The starting design was an antibody Fv directed against the sporulation protein SsgA. Residues are numbered sequentially along each chain.

Target: MHALTTPITMRLITGERHTRDLDVAWSYRPDDPCVISLDFRGSGSDAVWELSRDLLAAGVRTPAGEGDVHVSPFDGTRTLIALGGVEGVALLAVRTEELDRFLAATDELVPAGSEHSRIDWDHDLARLLAG

Starting design: VH: EVQLQQSGAELVKPGASVKLSCTASGFLILMLQIHWVKQRPEKGLEWIGRIYDVLGSIKYDPKFQDKATITADTSSNTAYLQLSSLTSEDTAVYYCAGQAANGFDYWGQGTTLTVSS VL: DIQMTQSPASLSASVGETVTITCRASGNIDNELAWYQQKQGKSPQLLVYNANNLQDGVPSRFSGSGSGTQYSLKINSLQPEDFGSYYCQHYDDDSVTFGGGTKLEIK

The predicted pose of the binder on its target:
Amino acid sequence: MHALTTPITMRLITGERHTRDLDVAWSYRPDDPCVISLDFRGSGSDAVWELSRDLLAAGVRTPAGEGDVHVSPFDGTRTLIALGGVEGVALLAVRTEELDRFLAATDELVPAGSEHSRIDWDHDLARLLAG
Amino acid sequence: EVQLQQSGAELVKPGASVKLSCTASGFLILMLQIHWVKQRPEKGLEWIGRIYDVLGSIKYDPKFQDKATITADTSSNTAYLQLSSLTSEDTAVYYCAGQAANGFDYWGQGTTLTVSS
Amino acid sequence: DIQMTQSPASLSASVGETVTITCRASGNIDNELAWYQQKQGKSPQLLVYNANNLQDGVPSRFSGSGSGTQYSLKINSLQPEDFGSYYCQHYDDDSVTFGGGTKLEIK
Repeated sequence: MHALTTPITMRLITGERHTRDLDVAWSYRPDDPCVISLDFRGSGSDAVWELSRDLLAAGVRTPAGEGDVHVSPFDGTRTLIALGGVEGVALLAVRTEELDRFLAATDELVPAGSEHSRIDWDHDLARLLAG
Repeated sequence: EVQLQQSGAELVKPGASVKLSCTASGFLILMLQIHWVKQRPEKGLEWIGRIYDVLGSIKYDPKFQDKATITADTSSNTAYLQLSSLTSEDTAVYYCAGQAANGFDYWGQGTTLTVSS
Repeated sequence: DIQMTQSPASLSASVGETVTITCRASGNIDNELAWYQQKQGKSPQLLVYNANNLQDGVPSRFSGSGSGTQYSLKINSLQPEDFGSYYCQHYDDDSVTFGGGTKLEIK
């Protein structure tokens, strides 16, 4: 199965009426089916964030948070994602239709609620022991 | 699950100021619109204003512009309503309410303020 | 500035009856309207948003309708737990306005 990777523009909110657009690579791998990766390295950062797919799906409709990641509706067209760290919270807006489209594509590869059936325990264990 | 917990009842004298609090759990308060609502028995529900801290945006009903100050503190995950120059007309229950995208989905339990000499 | 006129101010009805509460806006509000229930001694609870969308967990005997300047909340087959006060609310980006409220008493 092939990984999904797509660029999505996200808007970093840095203050009142101050924003900066970032090109972020969103990735999903069927062999790591609970996780969506956001790669900011193409935008001059060295950050890669791994987010729960279920959290993103829930946060599109109602406020949802786990650990350092919080997701909620922002307005009628955008979803807000907060990424927390020791130095503060990064606030990023993404168009909800683009997020929904990405989530739908991941659901076609591995339907929500069937993620644990995609884990190949014998294969993953063999790779770990070979290394 | 988002929950809003408000500070306890206040009994204060006319002319004083009071600061009421609304602490969120289960979510970051800066990502919610936090509204303040006054309820006196004869007046029903009155909107005071709201803060949307992610945008640095604060709005007030004109009737409360000179009475109320709304703030938030992200480190304590708490929103505040400060009421100044208190009179008997300020005696009411005050609610905080959270809004994500649709109506006021989350409500605090209310804080009773009594202004009495 | 949008004004909301809610009627009736009070209403008595028997269990099993159908009641309708109305809200009239001073100008077109494009379905930016919500309905709340408040039981005695408790916080308000959202029933309906965007005029006709039922909030999750609200019984289907509640429904909202209307457009433009006229909106209604309908409660079919009234139950004892429906006693309390009901408020309409207009909201937009800048402001929120509540209706005057309707006190519903069950006989």

Heavy-chain loops formed the interface. CDR-H1 lay across target strands bearing H70, L80 and L91, with heavy-chain F27 against target P63, A64 and H70 through S72. CDR-H2 met target F74 and L80, and CDR-H3 reached target T62, P63 and P73. All structures and effects described here were computed, and none was confirmed by experiment.

Round 1 combined heavy-chain L30→I, L32→K, Y52→W and L55→K. The first two original residues touched target L91 and P63, respectively, and the others touched target F74. The variant greatly underperformed the start in silico and had no reliable pose. Two lysines on nonpolar surfaces may have contributed.

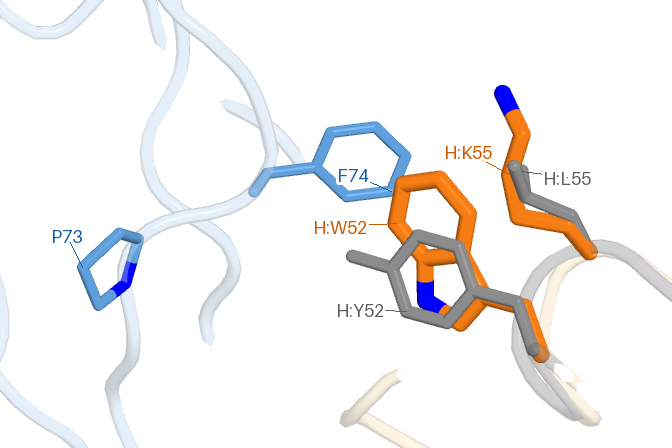
Heavy-chain Y52→W and L55→K overlaid on the starting pose near target P73 and F74, with old side chains gray, new ones orange and target residues blue. Each close-up shows one of several predicted models, with close polar atoms joined by dashes; the discussion ignores those that don't recur across predictions.

Round 2 made heavy-chain V54→A, G56→D, A101→G and N102→H. V54 had rested on target L80 and A101 on target P73, while G56 grazed target E16 and N102 had no stable partner. Predicted affinity increased, and this became the current lead. The smaller A54 and G101 made only faint contacts, but heavy-chain V2 now reached target P63. Trimming side chains may have let the loops settle differently.

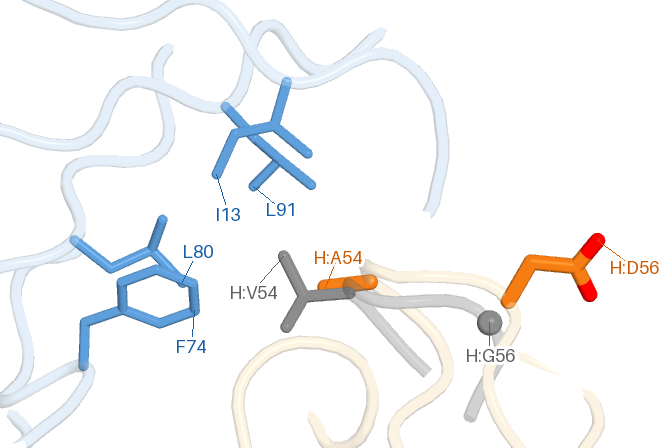
Heavy-chain V54→A and G56→D near target I13, F74, L80 and L91.

Round 3 introduced heavy-chain L55→N, S57→R, G101→N and Y106→N. L55 had contacted target I13 and F74, with a backbone hydrogen bond to target E16, which S57 brushed. G101 skimmed target P73 through D75, and Y106 hydrogen-bonded to target T62 and covered P63. The calculation strongly disfavored the set and left its placement uncertain. Small polar asparagines probably substituted poorly for leucine and tyrosine packing.

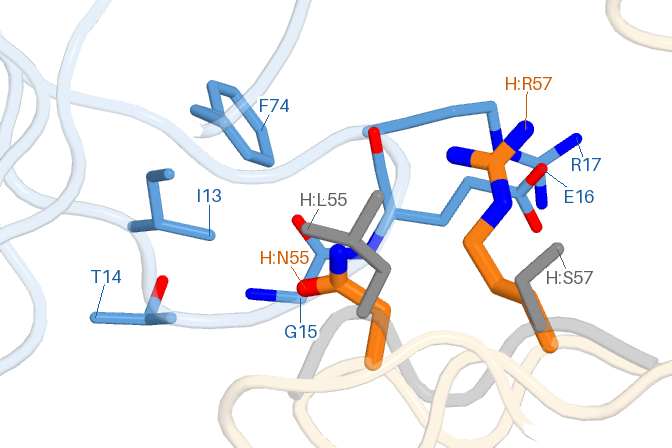
Heavy-chain L55→N and S57→R overlaid on the lead's pose near target I13, E16 and F74.

Round 4 joined heavy-chain M31→W, S57→K and G101→H with light-chain D56→R. M31 had nestled among target H70, V71 and L80 through A82, the next two sites were peripheral, and light-chain D56 formed a salt bridge with target R61. Binding was predicted to be far weaker, with no dependable pose. Crowding by tryptophan and repulsion between arginines were both plausible causes.

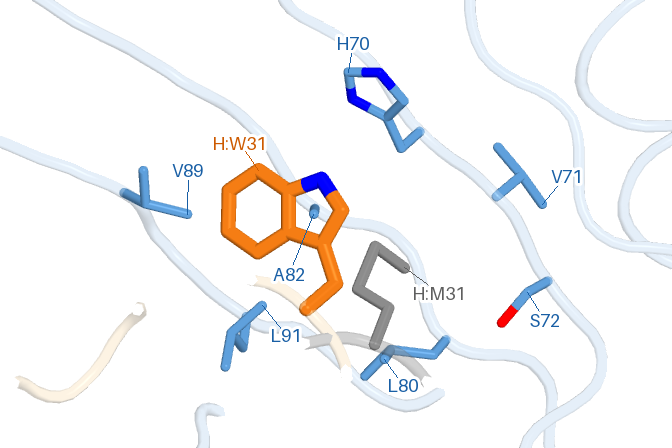
Heavy-chain M31→W near target H70, V71, L80 and A82.

Round 5 paired heavy-chain L30→F and Y52→R, at residues resting on target L91 and F74, respectively. The pair underperformed the current lead in silico. R52 kept the F74 contact and hydrogen-bonded to its backbone, but F30 only skimmed target A82, V89 and L91, and heavy-chain F27 lost target V71. Looser packing apparently outweighed the added bond.

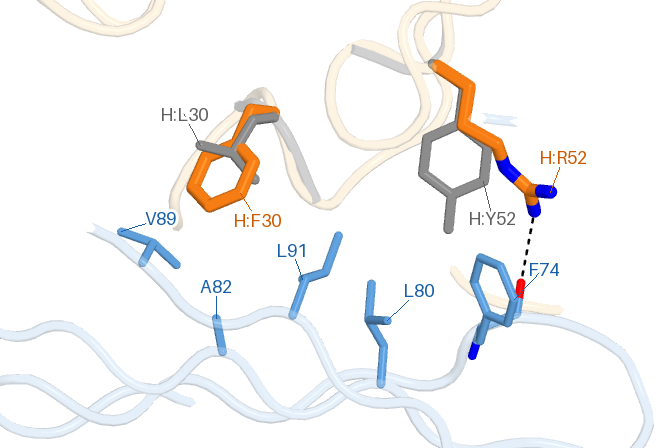
Heavy-chain Y52→R and L30→F near target F74, A82, V89 and L91.

Round 6 tested heavy-chain S57→T and G101→F, where the lead lightly touched target E16 and the P73 through D75 loop. Predicted affinity fell sharply, and the model could not place the antibody reliably. Such faint original contacts did not explain the loss.

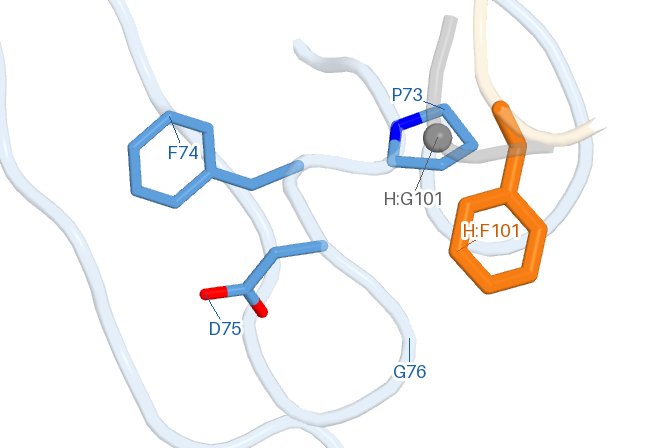
Heavy-chain G101→F beside target P73 through G76.

Round 7 comprised heavy-chain A54→G, A100→V, G101→Y and Y106→W. A54 had grazed target I13 and L91, G101 bordered the target P73 loop, and A100 and Y106 shared target P63. Predicted affinity was essentially unchanged, and the lead was retained. Y101 lay against target D75 and G76 and hydrogen-bonded to the G76 backbone, whereas W106 lacked the bond to target T62. Gain and loss may have canceled, and position 101 could evidently hold a large ring in this setting.

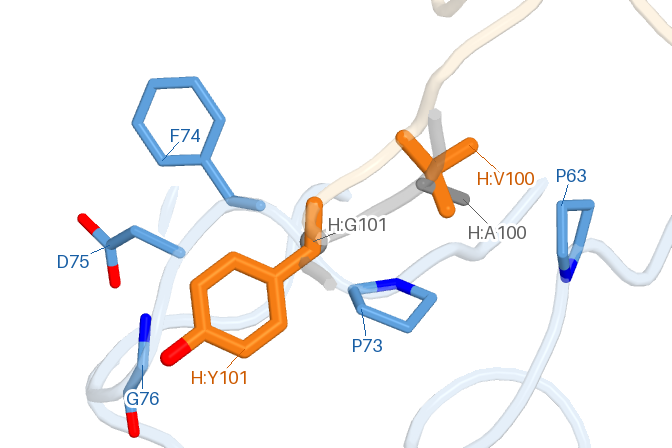
Heavy-chain G101→Y and A100→V near target P63, D75 and G76.

In round 8, heavy-chain L32→A shortened a residue just reaching target P63, and light-chain D56→W replaced the partner of target R61. The variant was heavily disfavored by the calculation and had no well-defined pose. Tryptophan cannot form a salt bridge, which offered one explanation.

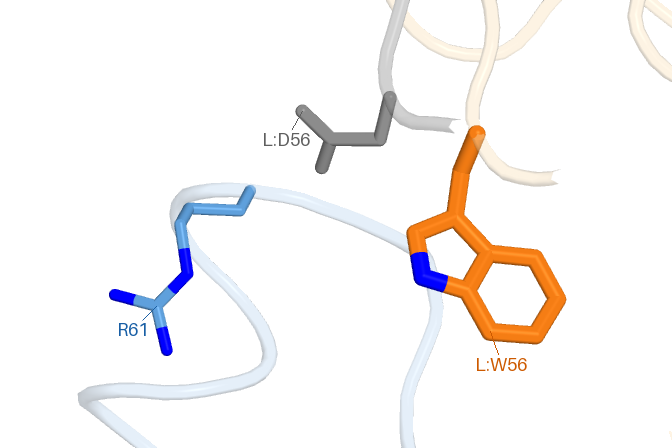
Light-chain D56→W beside target R61.

Round 9 made heavy-chain I29→L and D105→A, at positions without persistent target contacts. The variant was predicted to bind more tightly and became the current lead. Neither new residue engaged the target, so any benefit was presumably indirect, perhaps through loop shape.

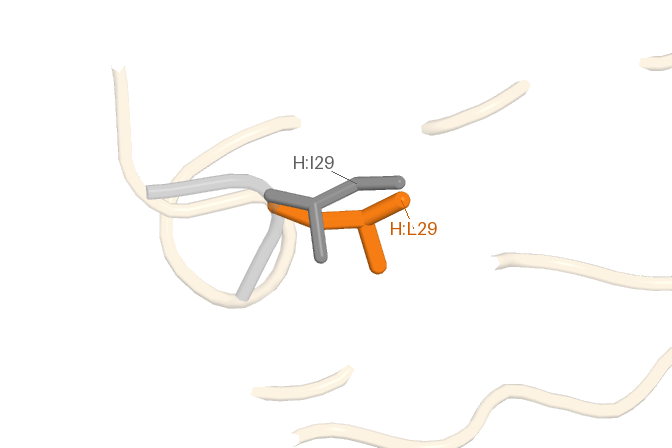
Heavy-chain I29→L, with no target residue close enough to draw.

Round 10 applied heavy-chain F27→L, L28→Y, L32→V and A100→I. F27 had spanned target P63, A64 and H70 through S72, L28 touched target H70, and the other two bordered target P63. Predicted affinity decreased steeply. Y28 added target A82 and V89, and I100 added target P73, but L27 kept only target P63 and H70. V32 lost contact, as did the bond from heavy-chain Y106 to target T62. The added packing seemingly could not offset these losses.

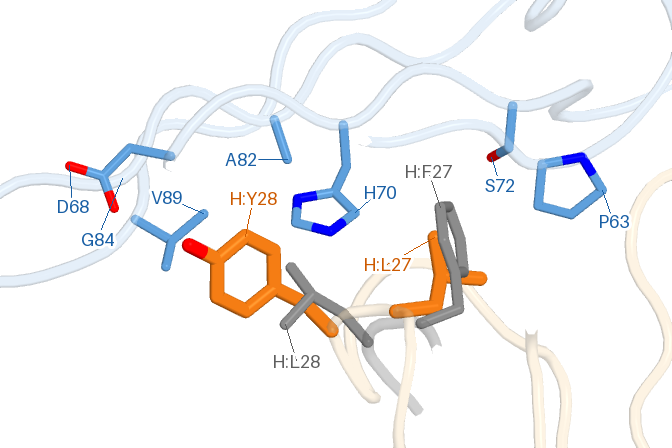
Heavy-chain F27→L and L28→Y near target P63, H70, S72, A82 and V89.

Round 11 combined heavy-chain L30→W and F104→M with light-chain E32→N and N53→T. Only L30 had a stable target contact, with L91. The combination outperformed the current lead in silico and succeeded it. W30 covered target A82, V89 and L91, although heavy-chain M31 lost target V71. Broader nonpolar coverage was a likely reason, but the other three replacements could have acted indirectly.

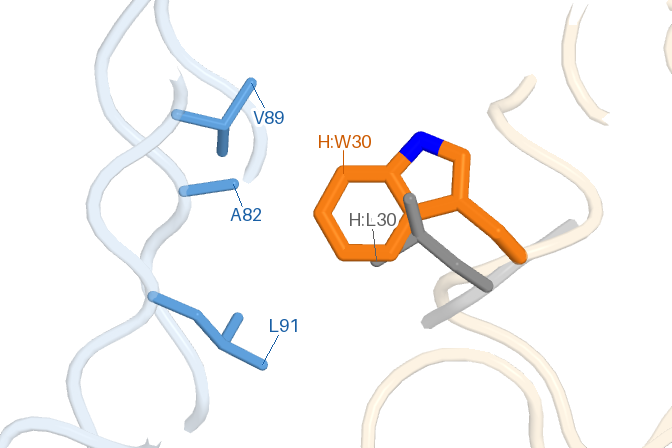
Heavy-chain L30→W near target A82, V89 and L91.

Round 12 reverted heavy-chain L29→I and W30→L and added heavy-chain D53→P and L55→E. W30 had covered its nonpolar patch, L55 engaged target I13, E16 and F74, and the others had no steady partners. Much weaker binding was predicted. L30 retained only target L91 and E55 only target F74, despite contacts regained by heavy-chain M31 and Y52. Reduced packing and a new acid near target E16 probably both hurt.

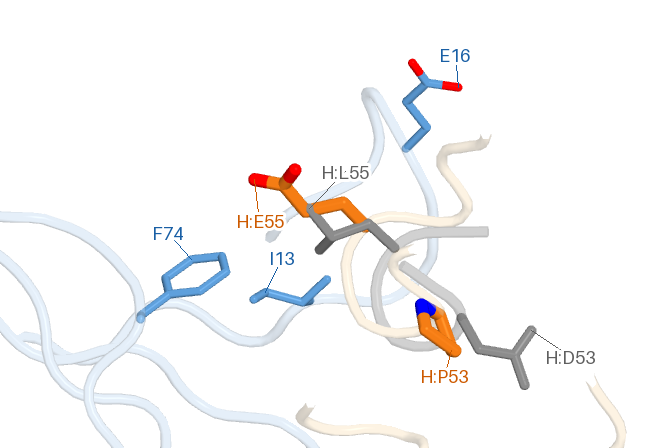
Heavy-chain L55→E and D53→P near target I13, E16 and F74.

Round 13 used heavy-chain L28→F, L32→V, L55→I and S57→E. L28 had touched target H70, L32 grazed target P63, L55 bridged target I13 and F74, and S57 by now hydrogen-bonded to target E16. The design underperformed badly in silico, without a credible pose. Glutamate at 57 may have turned a hydrogen bond into charge repulsion.

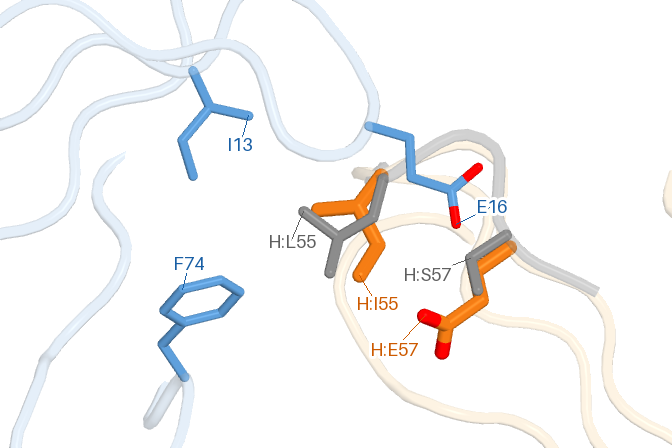
Heavy-chain L55→I and S57→E near target I13, E16 and F74.

Round 14 brought heavy-chain Y52→F, A54→L, L55→I and G101→D. Y52 and L55 had shared target F74, A54 brushed target I13 and L91, and G101 skirted target P73 through D75. Predicted affinity dropped markedly, and the pose was unresolved. An aspartate near target D75 or altered CDR-H2 packing could have been responsible.

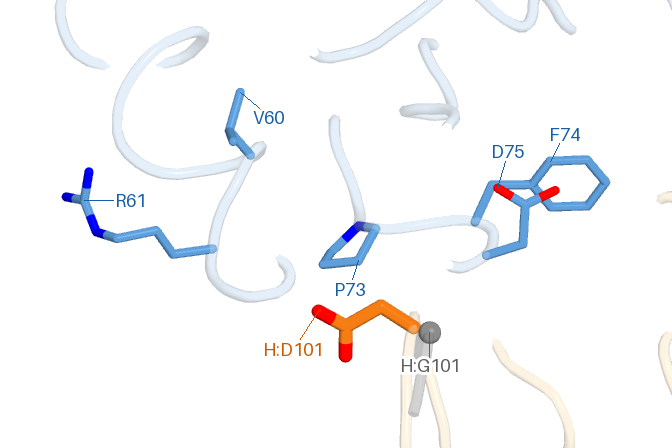
Heavy-chain G101→D overlaid on the lead's pose near target P73, F74 and D75.

Round 15 made heavy-chain F27→Y, L55→N, S57→G and Y106→L. F27 and Y106 had flanked target P63, Y106 also bonded to target T62, and L55 and S57 held target E16. The calculation strongly disfavored this variant and gave no trustworthy pose. Removing the hydroxyls at 57 and 106 may have mattered, alongside the lost leucine packing at 55.

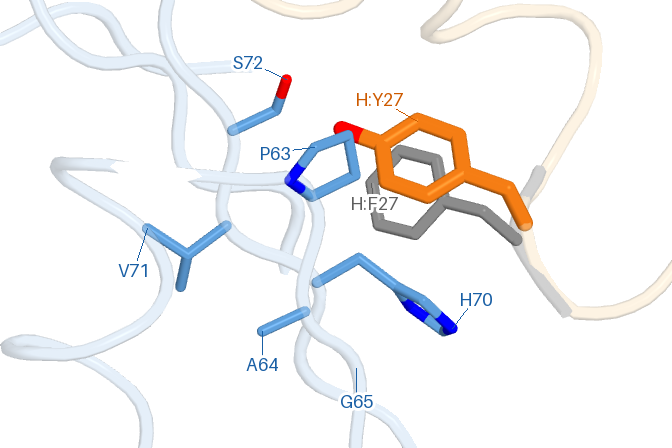
Heavy-chain F27→Y overlaid on the lead's pose near target P63, A64, H70 and S72.

Round 16 introduced heavy-chain F27→R and Y52→E, replacing the ring against target P63, A64, H70 and S72 and the ring against target F74. The pair was predicted to bind far more weakly and could not be placed with confidence. Charged groups likely suited these packing sites poorly.

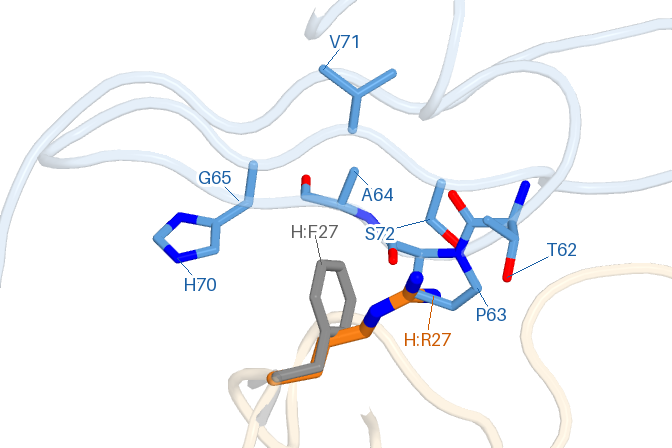
Heavy-chain F27→R overlaid on the lead's pose near target P63, A64, H70 and S72.

Round 17 restored two starting residues through heavy-chain G101→A and M104→F. G101 had lightly touched target P73 through D75, and M104 had no stable partner. Predicted affinity decreased greatly. A101 rested on target P73 and D75, while F104 stayed out of contact. The contacts did not account for the result, which suggested a change in CDR-H3 conformation.

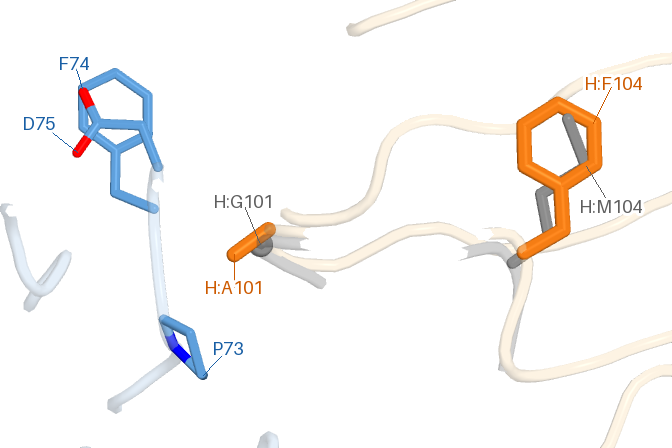
Heavy-chain G101→A and M104→F near target P73, F74 and D75.

The best design was the round 11 lead, which carried the replacements of rounds 2, 9 and 11 and far outperformed the start in silico. In its confidently modeled interface, heavy-chain H102 also lay against target D75 and G76 and hydrogen-bonded to the G76 backbone.

Final design: VH: EVQLQQSGAELVKPGASVKLSCTASGFLLWMLQIHWVKQRPEKGLEWIGRIYDALDSIKYDPKFQDKATITADTSSNTAYLQLSSLTSEDTAVYYCAGQAGHGMAYWGQGTTLTVSS VL: DIQMTQSPASLSASVGETVTITCRASGNIDNNLAWYQQKQGKSPQLLVYNANTLQDGVPSRFSGSGSGTQYSLKINSLQPEDFGSYYCQHYDDDSVTFGGGTKLEIK

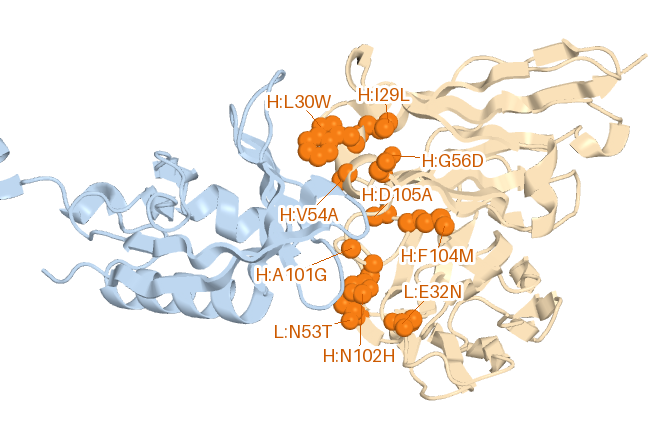
The final complex, with the target pale blue, the binder pale orange and side chains differing from the start as orange spheres.

No replacement was tested alone, so individual preferences remained inferences. The predictions favored a nonpolar CDR-H1, with heavy-chain F27 over target P63 and H70, L28 beside it, W30 across target A82, V89 and L91, and flexible M31 against target H70 and L80. They favored heavy-chain Y52 and L55 around target F74, and the hydroxyls of heavy-chain S57 and Y106 toward target E16 and T62. In CDR-H3, the preferred combination was heavy-chain G101, H102, M104 and A105, although tyrosine at 101 was tolerated in one variant. The calculations argued against charged residues at heavy-chain 27, 52 and 55, acids facing target E16 or D75, and loss of light-chain D56 opposite target R61. Every variant that replaced heavy-chain F27 or L55 was predicted to bind far more weakly.